Client: The target is a STAS domain-containing protein from Streptomyces, possibly just one domain of it: MGSVPRPRTPGKDDHAGVPPQRSRGVLGDQYALENTWVIAAHGDIDMQNLGPLRMALEETAASHPVTVLDTSGVTFADSTFLNLLLRAHQSTSLRIAAPSEPVRRLLEITGADRVLSLYPSVAQAGRD

The starting binder is this nanobody: EVQLVESGGGLVQAGGSLRLFCAASGFDDKDTVFAWLRQAPGKRREWVALILDEGVTFYAKSVKDRFTISRDNAKNTVSLQMNSLKPEDTAIYFCAKIDLSGRDYSDSWGQGTQVTVSS

How does it sit?

Consultant: Nothing here has been made or assayed, so structures and binding outcomes alike are computed. Numbering is sequential along each chain, with no antibody scheme.

In CDR3, Ile98, Leu100 and Tyr105 cover a helical patch formed by the target's Leu106, Ile109 and Thr110, while Arg103 reaches target Asp44. In CDR2, Leu52, Thr57 and Phe58 face the target's Asn83, Leu86, Gln90 and Val115. Framework Trp47 hydrogen-bonds to the backbone of target Thr110. Asp31 of CDR1 hydrogen-bonds to target Ser79, close to the like charge of target Asp78.

Client: What happens on changing the binder's arginine 103 to asparagine?

Consultant: Predicted binding is weaker. Arg103 forms a salt bridge with target Asp44, rests against target Phe76 and makes a backbone hydrogen bond to target Arg105. The mutant cannot be placed reliably, but a short, neutral asparagine presumably lacks the reach and charge for that bridge.

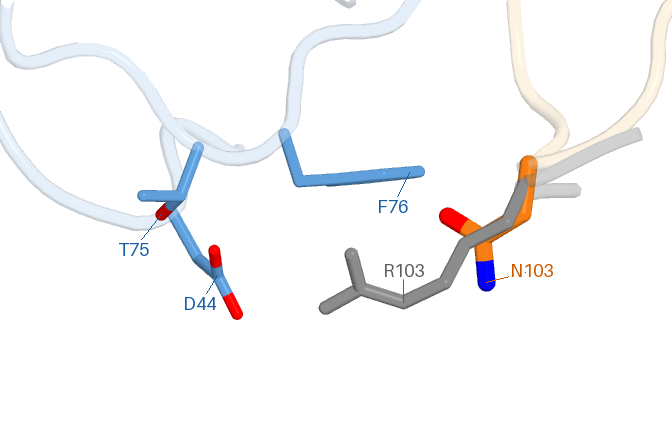
Arginine 103 (gray) to asparagine (orange), overlaid on the earlier pose, with target Asp44, Thr75 and Phe76 in blue. Throughout, dashed lines are the polar contacts of just the one model drawn; the text follows the consensus of the predictions, so the two can differ.

Client: And isoleucine 98 to tryptophan?

Consultant: That mutant comes out behind the starting design in the prediction. Ile98 lies against the target's Ile109 and Thr110. The new contacts are uncertain, though a large indole ring may not fit where the compact isoleucine sits.

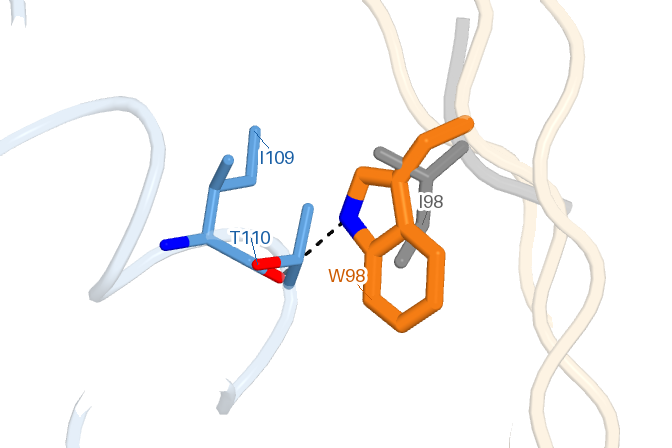
Isoleucine 98 to tryptophan, with target Ile109 and Thr110.

Client: What about arginine 103 to histidine?

Consultant: It is predicted to bind worse. There is no dependable pose to inspect, but histidine is shorter than arginine and mostly uncharged at neutral pH, so it is probably a poor partner for target Asp44.

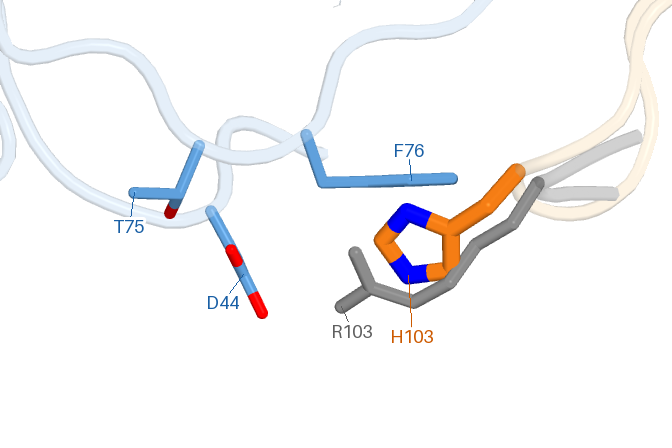
Arginine 103 to histidine, with target Asp44, Thr75 and Phe76.

Client: In CDR2, how does leucine 52 to tryptophan fare?

Consultant: The modelled interaction gets weaker. Leu52 sits against target Asn83, a polar residue on a helix. Where the tryptophan settles is unclear, so crowding of that helix is only an inference.

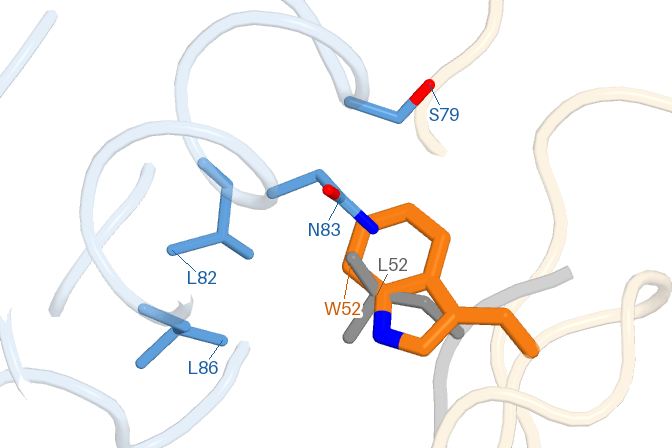
Leucine 52 to tryptophan, with target Ser79, Leu82, Asn83 and Leu86.

Client: And the binder's tyrosine 105 to isoleucine?

Consultant: This one comes out behind in the prediction. Tyr105 hydrogen-bonds to the backbone of target Ala77 and packs against the target's Arg105, Leu106 and Ile109. The mutant's placement is unreliable, but isoleucine has neither the broad ring nor the hydroxyl, which suggests that hydrophobicity alone is not enough.

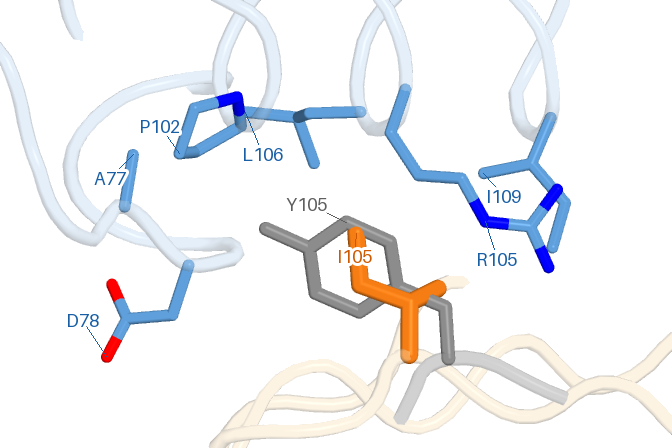
Tyrosine 105 to isoleucine, with target Ala77, Arg105, Leu106 and Ile109.

Client: What does valine 56 to isoleucine do?

Consultant: Predicted binding is about the same. Valine only grazes the target's Asn83, Arg87 and Gln90, whereas isoleucine, one carbon larger, rests on target Leu86 and Arg87. The added contact brings no evident benefit, and the starting design remains the incumbent.

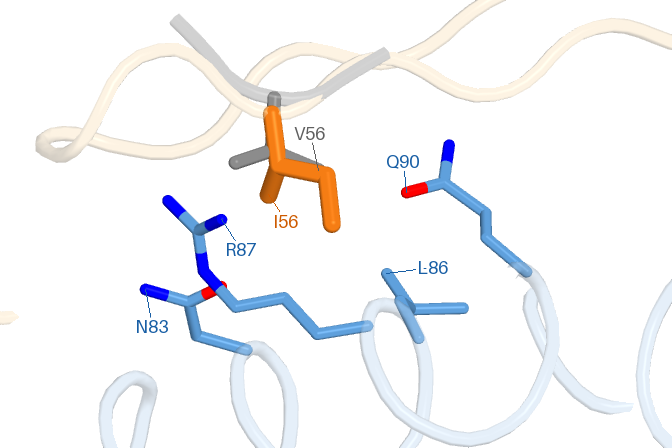
Valine 56 to isoleucine, with target Asn83, Leu86, Arg87 and Gln90.

Client: How about arginine 103 to leucine?

Consultant: The modelled interaction is weaker. No trustworthy pose emerges. Leucine could in principle lean on target Phe76, but it cannot pair with target Asp44. Together with asparagine and histidine, it points to a need for a long, positively charged side chain.

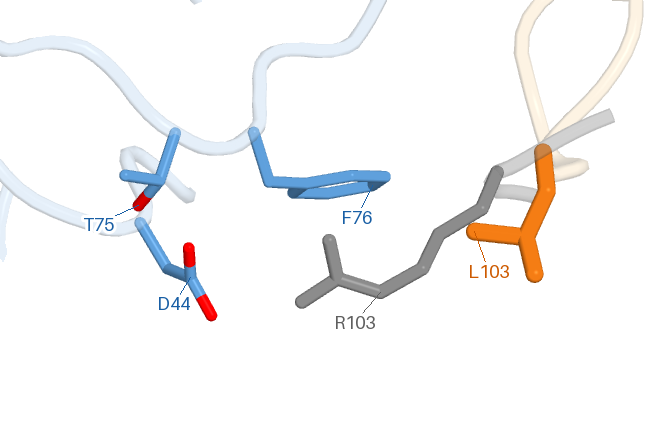
Arginine 103 to leucine, overlaid on the earlier pose, with target Asp44, Thr75 and Phe76.

Client: And tyrosine 105 to glutamate?

Consultant: That mutant is predicted to bind far worse. Its contacts cannot be read with confidence. A plausible cause is that it removes the ring and brings a charge toward the target's Leu106 and Ile109, where shedding water would be costly.

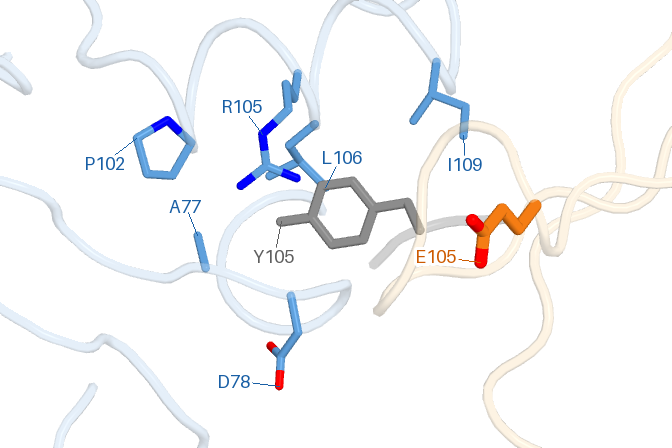
Tyrosine 105 to glutamate, overlaid on the earlier pose, with target Ala77, Asp78, Leu106 and Ile109.

Client: What about phenylalanine 58 to proline?

Consultant: It comes out far ahead in the prediction and becomes the incumbent. Phe58 touches the target's Leu86, Gln90 and Val115, and proline keeps Leu86 and Val115 while giving up Gln90. Binder Val56 now packs against target Leu86 and Gln90, and binder Asp31 against target Asp78. The aromatic ring may be too bulky here, with a smaller nonpolar residue letting the loop settle against the helix.

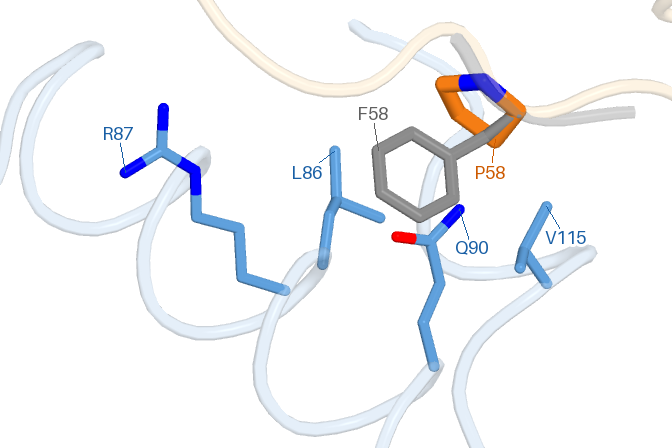
Phenylalanine 58 to proline, with target Leu86, Arg87, Gln90 and Val115.

Client: With Pro58 in place, what does leucine 52 to aspartate do?

Consultant: Predicted binding is stronger, so Asp52 is carried forward too. In the incumbent, leucine simply rests on the target's Leu82 and Asn83. Aspartate hydrogen-bonds to Asn83 and packs against it and target Leu86. Nearby, binder Asp53 gains a hydrogen bond to target Ser79, and binder Glu54 meets target Asn83. Some packing is lost, that of binder Asp31 and Leu100 with target Asp78 and of binder Val56 with target Gln90. Giving the asparagine's amide a polar partner seems to outweigh those losses.

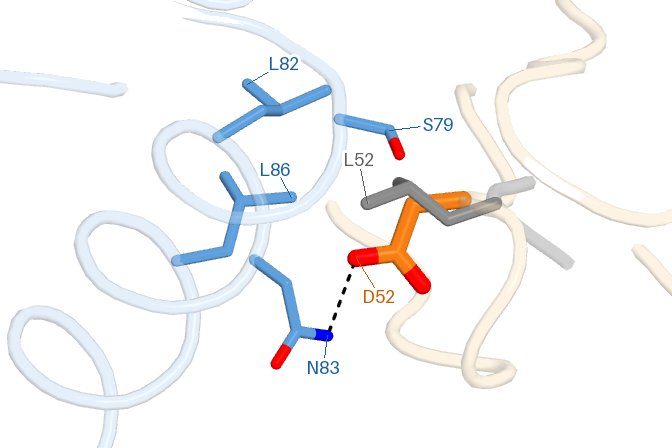
Leucine 52 to aspartate, with target Ser79, Leu82, Asn83 and Leu86.

Client: And valine 56 to leucine?

Consultant: The prediction puts it behind the incumbent. Both side chains lie against the target's Leu86 and Arg87, so the contacts do not explain the difference. Val56 stays.

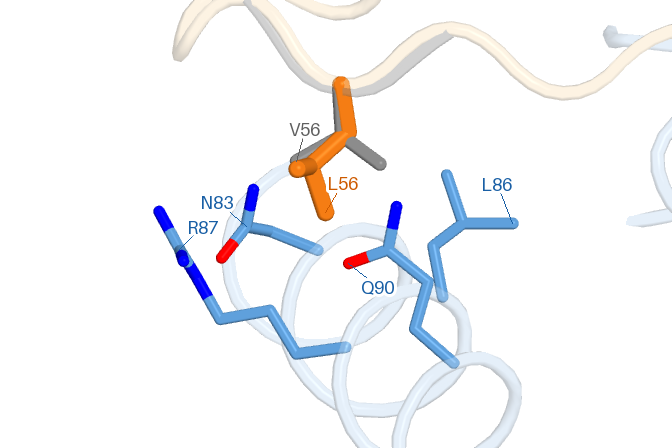
Valine 56 to leucine, with the old binder overlaid on the new pose beside target Asn83, Leu86, Arg87 and Gln90.

Client: How does tyrosine 105 to valine fare?

Consultant: The modelled interaction gets much weaker. Valine still touches the target's Arg105 and Ile109, but it loses target Leu106 and the hydrogen bond to the backbone of target Ala77. As with isoleucine and glutamate, the likely problem is that it cannot match tyrosine's combination of a broad ring and a hydrogen-bond donor at the tip.

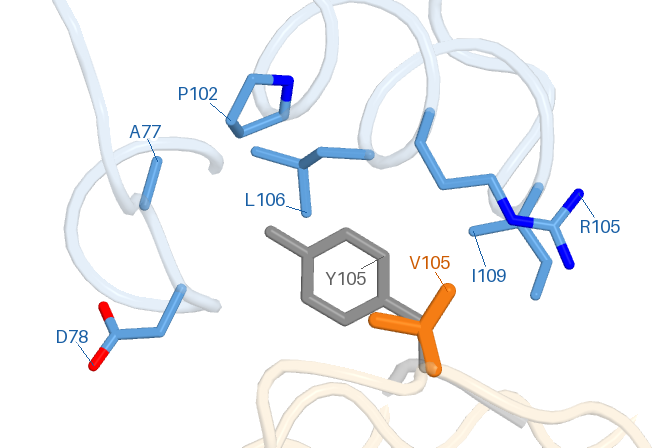
Tyrosine 105 to valine, with target Ala77, Arg105, Leu106 and Ile109.

Client: What about aspartate 53 to glutamate?

Consultant: It comes out about level in the prediction. Either acid hydrogen-bonds to target Ser79. Binder Asp31 regains its packing with target Asp78, while binder Asp52 loses touch with target Leu86. The extra length appears to be tolerated, and the incumbent keeps Asp53.

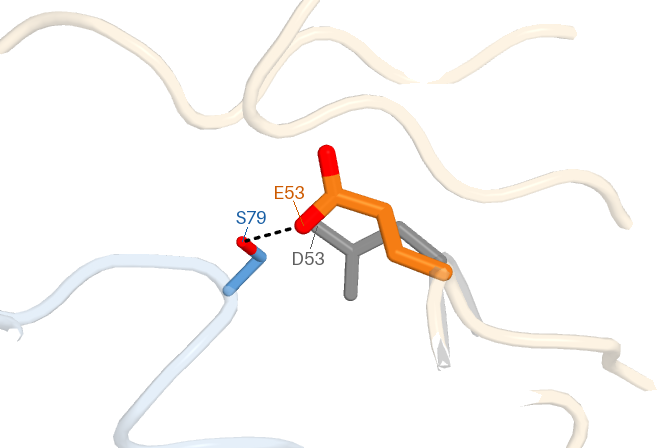
Aspartate 53 to glutamate, with target Ser79.

Client: And leucine 100 to asparagine?

Consultant: Predicted binding is far weaker. Leu100 nestles against the target's Ser79, Leu106 and Thr110. The mutant's pose is uncertain, but since asparagine is similar in size, the likelier trouble is a polar amide on a surface that suits a hydrocarbon.

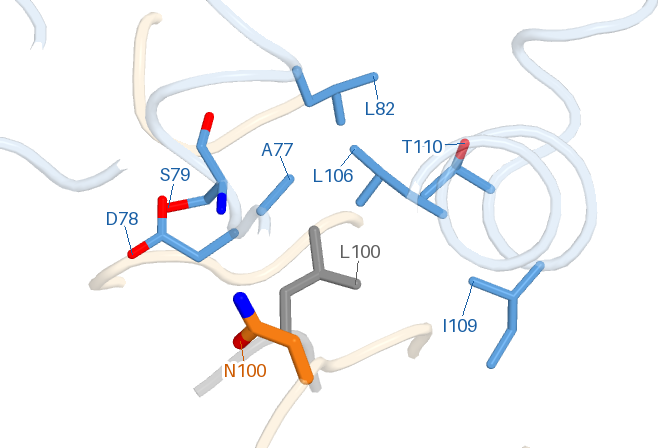
Leucine 100 to asparagine, overlaid on the earlier pose, with target Ser79, Leu82, Leu106 and Thr110.

Client: What does proline 58 to leucine do?

Consultant: This mutant is predicted to bind better and becomes the incumbent. Leucine keeps proline's contacts with the target's Leu86 and Val115 and adds target Ala112. Binder Leu50 also reaches Ala112, and binder Thr57 makes a backbone hydrogen bond to target Gln90, as it does in the starting design. Leucine plausibly fills this nonpolar patch more fully than proline without the bulk of phenylalanine's ring.

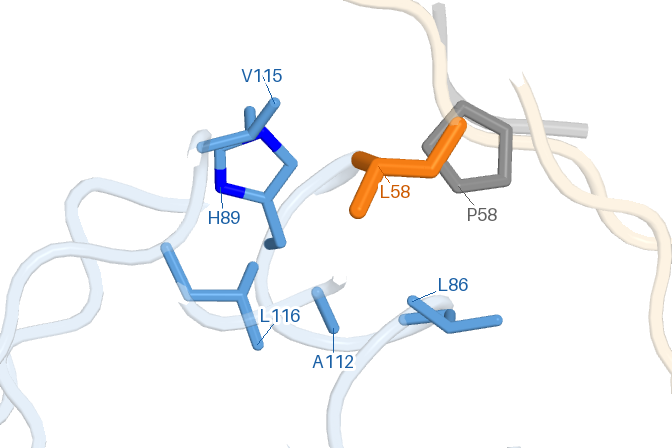
Proline 58 to leucine, with target Leu86, His89, Ala112, Val115 and Leu116.

Client: And aspartate 52 to serine?

Consultant: The modelled interaction is essentially unchanged, so Asp52 stays. Serine keeps the hydrogen bond to target Asn83 and loses contact with target Leu86, while binder Asp53 gains its own hydrogen bond to Asn83. Set beside leucine and tryptophan, this suggests that small size and hydrogen bonding matter more here than charge.

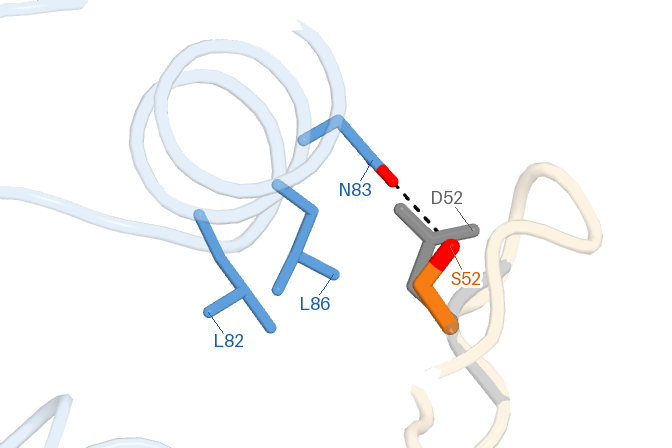
Aspartate 52 to serine, with target Leu82, Asn83 and Leu86.

Client: Which design ranks highest overall?

Consultant: The one combining leucine 52 to aspartate with phenylalanine 58 to leucine. It is predicted to bind far better than the start, and its interface is modelled with confidence.

Its sequence is: EVQLVESGGGLVQAGGSLRLFCAASGFDDKDTVFAWLRQAPGKRREWVALIDDEGVTLYAKSVKDRFTISRDNAKNTVSLQMNSLKPEDTAIYFCAKIDLSGRDYSDSWGQGTQVTVSS

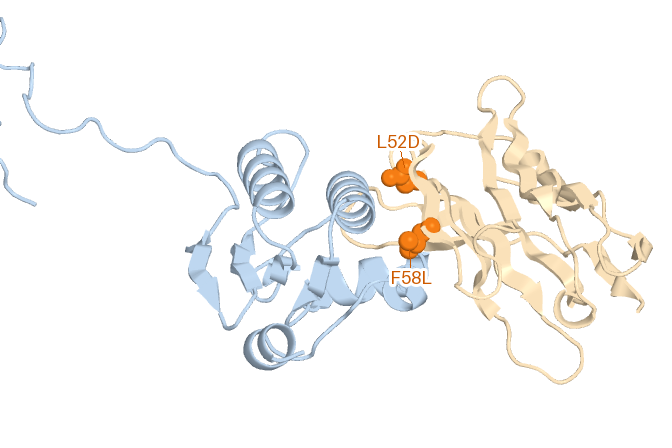
The whole final complex, with the target pale blue, the binder pale orange and the side chains that differ from the start as orange spheres.

Client: So what does this target want from a binder?

Consultant: In CDR3, the predictions favor arginine at 103 for target Asp44, and tyrosine at 105 to span the nonpolar patch and reach the backbone of target Ala77. They favor aliphatic Ile98 and Leu100 over the target's Leu106, Ile109 and Thr110.

In CDR2, they favor a small hydrogen-bonding residue at 52, facing target Asn83, and leucine at 58 against the target's Leu86, Ala112 and Val115. Position 53 accepts either acid, and 56 takes valine or, at least in the starting design, isoleucine. Binder Trp47 and the salt bridge from binder Glu54 to target Arg87 also belong to the modelled interface, though no mutant probes them.

The predictions argue against bulky aromatics at 52, 58 and 98, leucine at 56, a polar amide at 100, and giving up either the long positive side chain at 103 or the hydroxyl-bearing ring at 105.